# Substitutions in a minibinder against a bacterial STAS domain

The target is a bacterial STAS domain-containing protein.

Target sequence: MSTEWSENIVIRDLADEPDLSEELNDLYVRLAEGPQAGVPSVVLNMAGVTYLNSSNIAQLLRIRRRLVECSKGLRLASVADGVWSIMLLTGLDKVFEFAADKATAIASLQIRESKRS

Starting binder: NNGYWSDATALRLILGFVDFMKKGAPYLTAEEVKTPGDSFYEKMAAKVRNQDLLDMLKREADAILAAAEEAEANQ

This is the structural model for those sequences.
Amino acid sequence: MSTEWSENIVIRDLADEPDLSEELNDLYVRLAEGPQAGVPSVVLNMAGVTYLNSSNIAQLLRIRRRLVECSKGLRLASVADGVWSIMLLTGLDKVFEFAADKATAIASLQIRESKRS
Amino acid sequence: NNGYWSDATALRLILGFVDFMKKGAPYLTAEEVKTPGDSFYEKMAAKVRNQDLLDMLKREADAILAAAEEAEANQ
Repeated sequence: MSTEWSENIVIRDLADEPDLSEELNDLYVRLAEGPQAGVPSVVLNMAGVTYLNSSNIAQLLRIRRRLVECSKGLRLASVADGVWSIMLLTGLDKVFEFAADKATAIASLQIRESKRS
Repeated sequence: NNGYWSDATALRLILGFVDFMKKGAPYLTAEEVKTPGDSFYEKMAAKVRNQDLLDMLKREADAILAAAEEAEANQ
């Protein structure tokens, strides 16, 4: 449980509402409850997400902030055209880091971890 | 992306952006707030004819940025 979370990269496959808000809240609570040393880097698989509302975006930003505080990475993988259009329109494409798919996201985070160690 | 947006569409997008930034800005640095604000304004200015809507967006974006700058200064 906590060992799985602290040793490697956590992957969450997200879906549209009503599940999206619950998944993001649950993820944040788990990231915020643990000690900084036990916080993993995170991949959010966005393949099943067709839209983000302003609350979803704020939830993503607070997850990002927690990971940055813990010197960990966040990757948004497989972002669909509709969500990508939102990112471009708002300029959040310059704030979040993206990957084409989960495998690429994982590799990117593994490279990041090797630079840190 | 081509052509002009209706006033109703423009207002919806502006209000959505302002709401997103008010909720999200506490999790961003002032520079991270400024970048999306400038990007959004540029895109709206290209697609929106109604200057009152653009002026409203500018006032809201400036207020959000000023609040973020103040919060950083008080850290």

Every structure and every effect on binding described here is computed, not measured.

1. Binder loop residue L28 rests against target L61. What does L28→W do? Predicted affinity falls sharply, and the starting design remains the baseline. The mutant cannot be placed reliably on the target, so its contacts are unknown, but tryptophan may be too bulky for the space leucine fills.

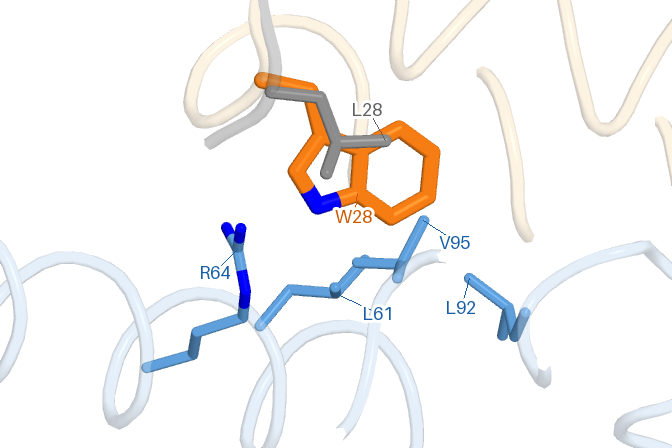
L28→W overlaid on the baseline pose near target L61, R64, L92 and V95, with the old side chain gray, the new one orange and target residues blue. Each close-up shows one of several predicted models, with close polar atoms joined by dashes; the text goes by what most predictions agree on, which may be fewer bonds.

2. In the binder's second helix, F40 lies against target L89. How does F40→L compare? It is a poorer predicted binder, with an uncertain position on the target. Leucine is still hydrophobic, but probably covers less of L89 than the ring does.

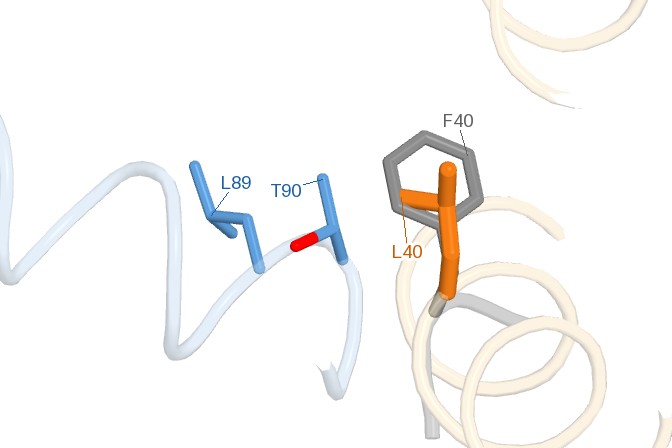
F40→L beside target L89 and T90.

3. F17, in the binder's first helix, contacts target T90. What follows from F17→W? Predicted affinity rises greatly, and this mutant becomes the baseline. W17 keeps the contact and adds a hydrogen bond to the T90 backbone, a likely source of the gain, since tryptophan has a ring NH that phenylalanine lacks. Elsewhere, binder F20 trades target L92 for N53, and binder Y27 reaches target A58.

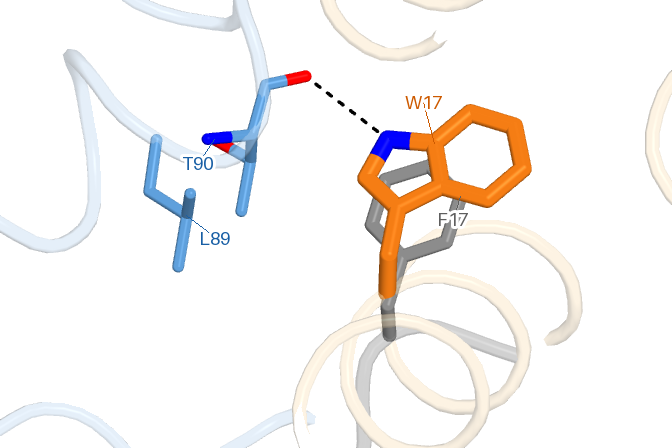
F17→W beside target L89 and T90.

4. Binder loop residue Y27 lies across target A58, L61, R62 and R65. How does Y27→K fare? It is far inferior by the score and has no dependable bound structure. Lysine would bring a positive charge close to two target arginines, so repulsion is plausible.

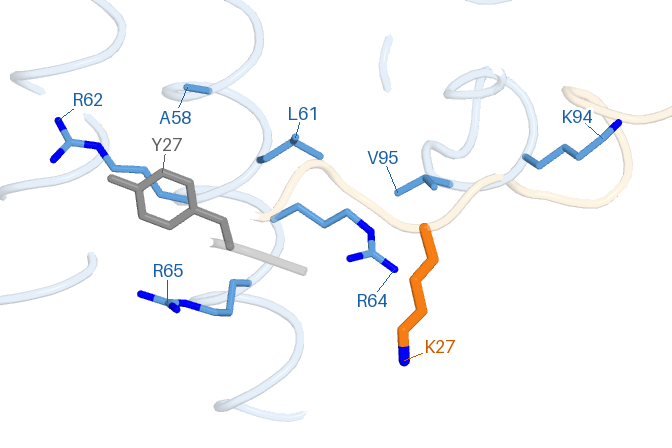
Y27→K overlaid on the baseline pose, with target residues including A58, L61, R62 and R65.

5. What happens when F40→A replaces the binder ring that meets target L89 with a methyl group? The substitution is predicted to impair binding severely, and the binder's placement becomes uncertain. As with leucine, lost hydrophobic surface is the likely cause, and alanine offers even less.

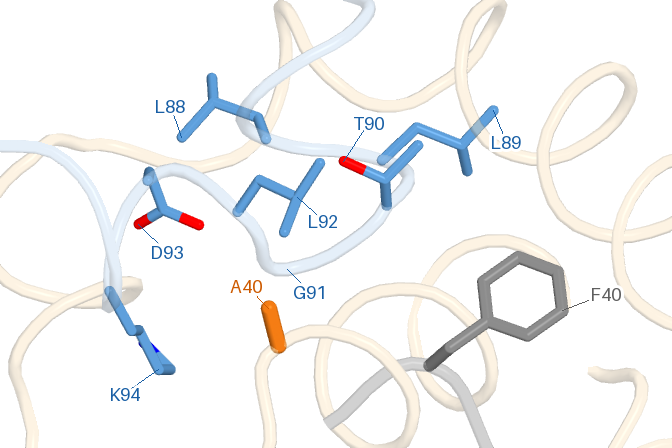
F40→A overlaid on the baseline pose near target residues L88 through K94.

6. G24, in the binder's first helix, only grazes target A58 and L61. What is the effect of G24→S? The mutant is a much poorer predicted binder. S24 brushes target I57, A58 and L61, while binder K23 stops packing against target S54. The helices may approach too closely here to admit a side chain.

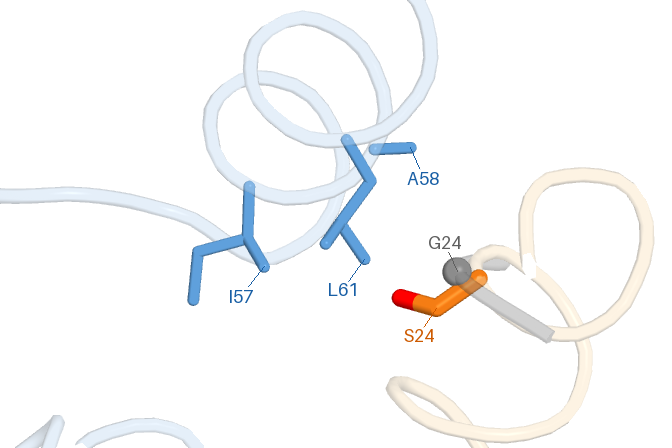
G24→S near target I57, A58 and L61.

7. From the binder's second helix, K43 hydrogen-bonds to the backbone of target L88. What does K43→Y bring? Predicted affinity falls steeply. Y43 leans on target L89 and binder S39 gains a hydrogen bond to target K94, but the bond to L88 is gone. The new contacts apparently cannot replace it.

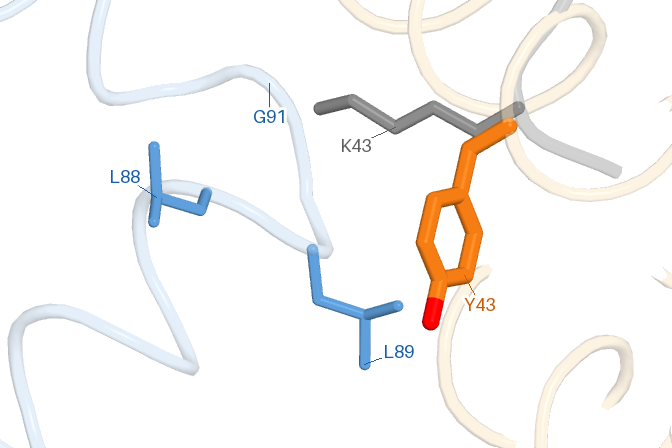
K43→Y near target L88, L89 and G91.

8. How does G24→A fare, at the binder glycine that skims target A58 and L61? It is far inferior by the score. A24 makes only slight contact with L61, binder D19 loses its hydrogen bond to target S54, and binder F20 and K23 lose their packing against target N53 and S54, respectively. Together with serine, this suggests that even a small addition displaces the first helix.

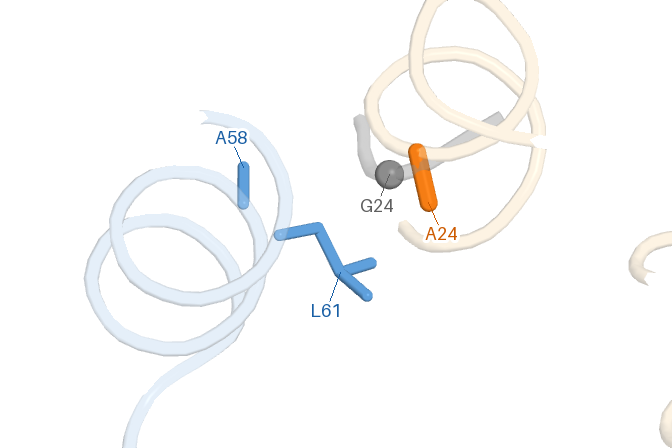
G24→A near target A58 and L61.

9. K43→F puts a phenyl ring where the binder's lysine bonds to the target L88 backbone. What results? The mutant is a much poorer predicted binder, and F43 finds no lasting target contact. Both aromatic replacements lose the backbone bond, which points to the value of lysine's flexible reach and terminal amine.

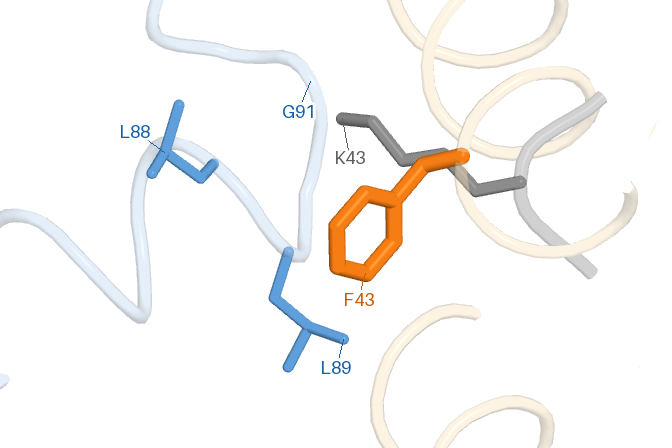
K43→F near target L88, L89 and G91.

10. L13, in the binder's first helix, lightly brushes target L89. Does L13→G change anything? Predicted affinity falls, and G13 has no consistent contact with the target. Little contact is lost, so glycine's tendency to destabilize helices may also contribute.

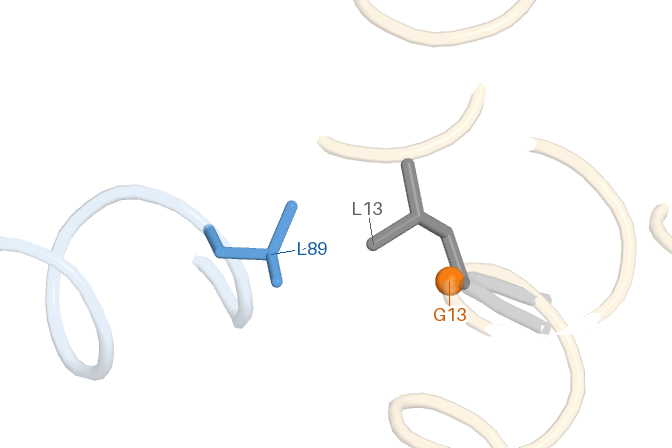
L13→G beside target L89.

11. Y27→D places an acid where the binder's tyrosine meets target A58, L61, R62 and R65. How does it compare? It is predicted to impair binding greatly on this baseline. No trustworthy bound arrangement emerges, so contacts cannot explain the result, which runs against the expected attraction between aspartate and arginine.

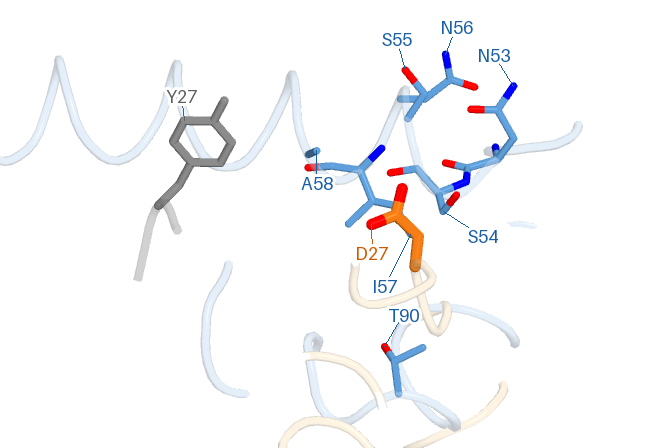
Y27→D overlaid on the baseline pose, with target residues N53 through A58 and T90.

12. Binder loop residue P26 makes a backbone hydrogen bond to target R65. What does P26→D do? The mutant is inferior by the score. D26 keeps the bond, but binder F20 loses target N53 and binder Y27 loses target A58. Proline's rigidity may help hold the loop and its neighbors in place.

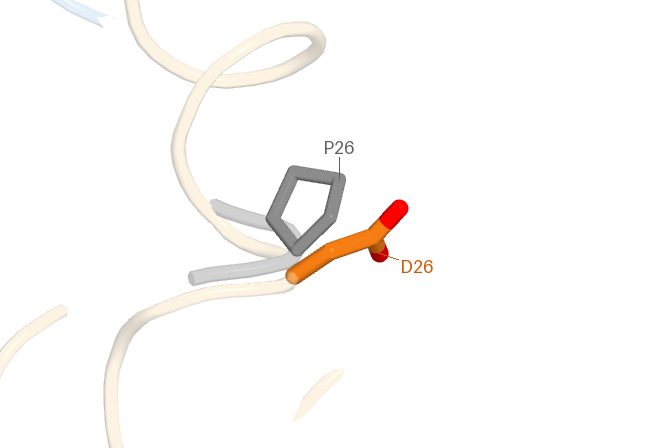
P26→D, with no target residue near enough to be drawn.

13. F40→K sets a charged side chain where the binder's ring touches target L89. What is the outcome? Predicted affinity falls a long way, and the mutant has no well-defined placement. Burying a charge against leucine is probably costly, and all three replacements suggest a need for a large nonpolar group.

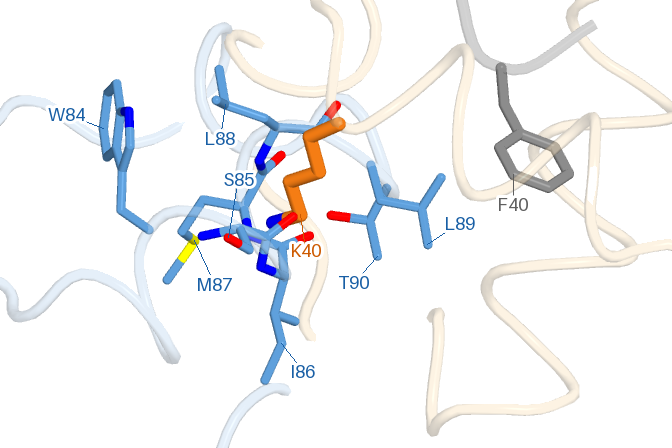
F40→K overlaid on the baseline pose near target residues W84 through T90.

14. P36, in the binder's second helix, sits against target G91 and V95. How does P36→V fare? It is a better predicted binder and becomes the baseline, retaining W17. V36 touches only G91. Binder L28 moves from target L61 to V95, binder F20 returns from target N53 to L92, and binder Y27 leaves target A58. The gain may come from this wider repacking once proline's backbone constraint is lifted.

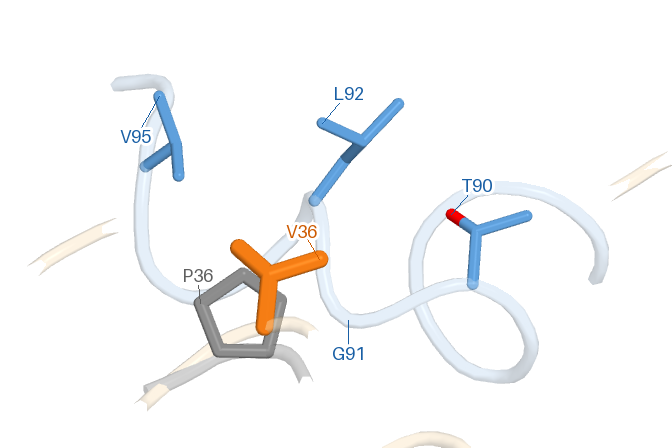
P36→V near target T90, G91, L92 and V95.

15. D19, in the binder's first helix, hydrogen-bonds to target S54. What comes of lengthening it with D19→E? Predicted affinity is about the same, and the baseline keeps D19. E19 has no stable target contact, but binder K23 gains a hydrogen bond to target S55, which may offset the loss.

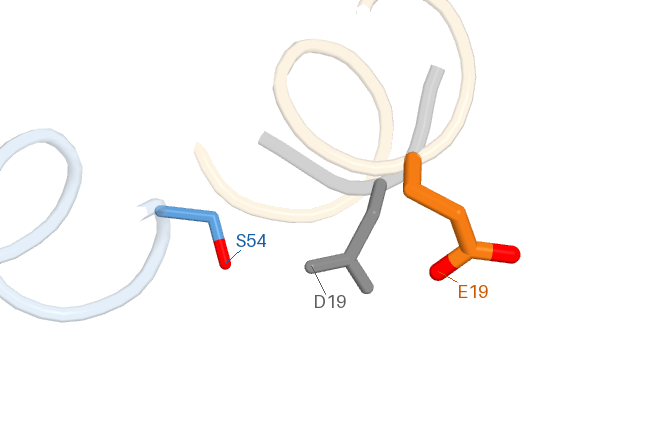
D19→E beside target S54.

16. F20, also in the binder's first helix, contacts target S54, I57, T90 and L92. What does F20→M do? It is predicted to improve binding and joins W17 and V36 in the baseline. M20 keeps I57, T90 and L92 while leaving the polar S54. Flexible methionine may fit this largely hydrophobic patch more comfortably than a rigid ring.

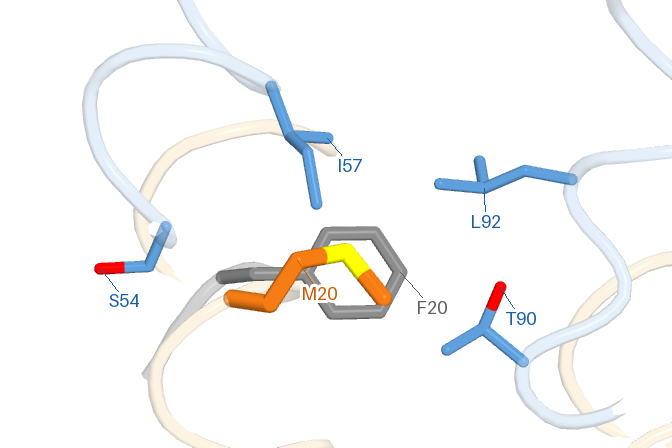
F20→M among target S54, I57, T90 and L92.

17. K23, in the binder's first helix, both hydrogen-bonds to target S54 and rests against it. How does K23→R compare? The two are roughly level by the score, so K23 stays. R23 retains the packing without the bond, suggesting that this bond contributes little.

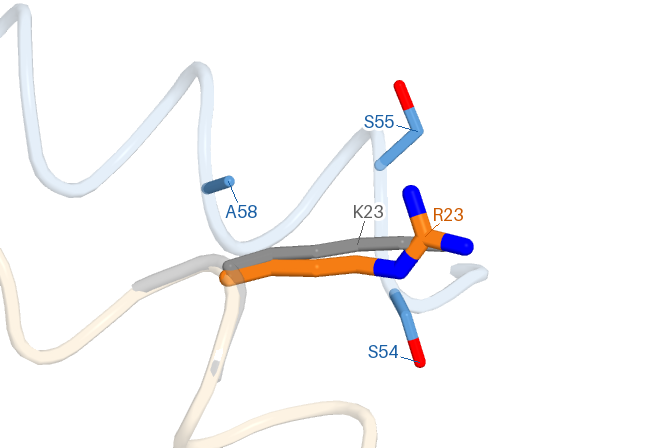
K23→R near target S54, S55 and A58.

18. Binder Y27 now touches target L61, R62 and R65. What does Y27→D do on a baseline carrying V36 and M20? Predicted affinity hardly changes, and Y27 is kept. D27 holds all three contacts and forms salt bridges with both arginines, perhaps compensating for the smaller surface. The contrast with mutant 11 suggests that the newer baseline anchors the binder more securely, though the roles of V36 and M20 cannot be separated.

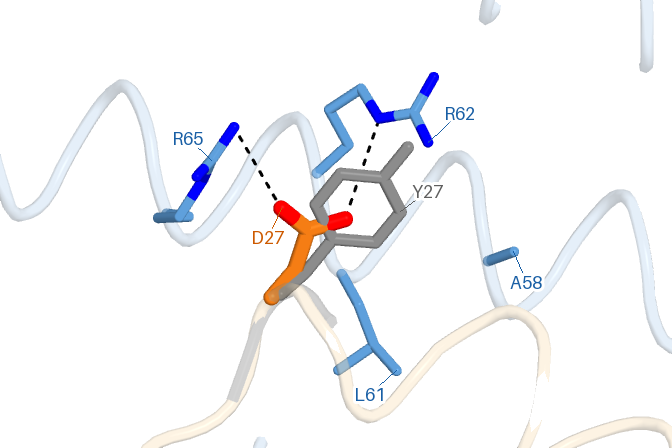
Y27→D near target A58, L61, R62 and R65.

19. In this baseline, binder L13 packs against target L89. What follows from L13→V? The mutant is a comparable predicted binder and is not carried forward. V13 scarcely reaches L89, so that contact seems minor, which fits the idea that glycine's cost here lies partly in helix stability.

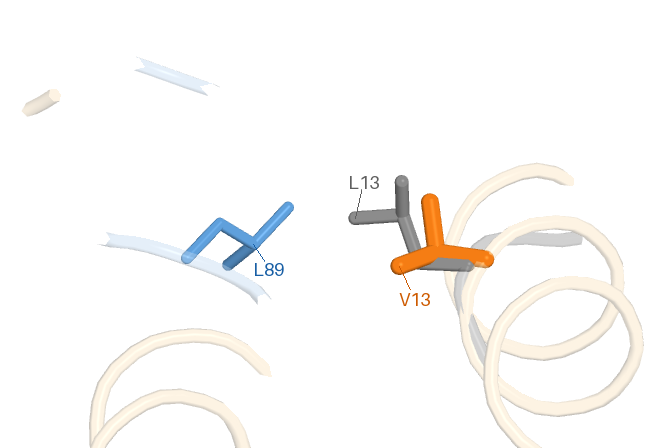
L13→V beside target L89.

The best design in the series is mutant 16, which combines F17→W, P36→V and F20→M. It is a far better predicted binder than the starting design, and its interface is modelled with confidence.

Final binder: NNGYWSDATALRLILGWVDMMKKGAPYLTAEEVKTVGDSFYEKMAAKVRNQDLLDMLKREADAILAAAEEAEANQ

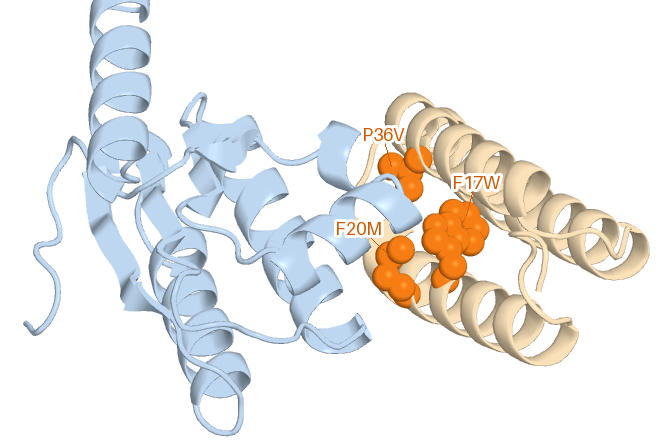
The whole final complex, with the target pale blue, the binder pale orange and the side chains that differ from the start as orange spheres.

Against this target, the predictions favor hydrophobic cover of the stretch from L88 to L92, supported by hydrogen bonds to its backbone. On the binder, that means tryptophan at 17 to bond to target T90, lysine at 43 to bond to target L88, and a large nonpolar ring at 40 over target L89 and T90. They also favor flexible methionine at 20 against target I57, T90 and L92, and valine at 36 against target G91.

Around this core, the modelled binder keeps glycine at 24, proline at 26, leucine at 28 and a salt bridge from E32 to target R64. Binder positions 13, 19 and 23 tolerate the conservative substitutions tried. Position 27 takes tyrosine, or aspartate only in the final background. The predictions argue against even a small side chain at 24, glycine at 13, aspartate at 26, lysine at 27, tryptophan at 28, smaller or charged residues at 40, and aromatic rings at 43.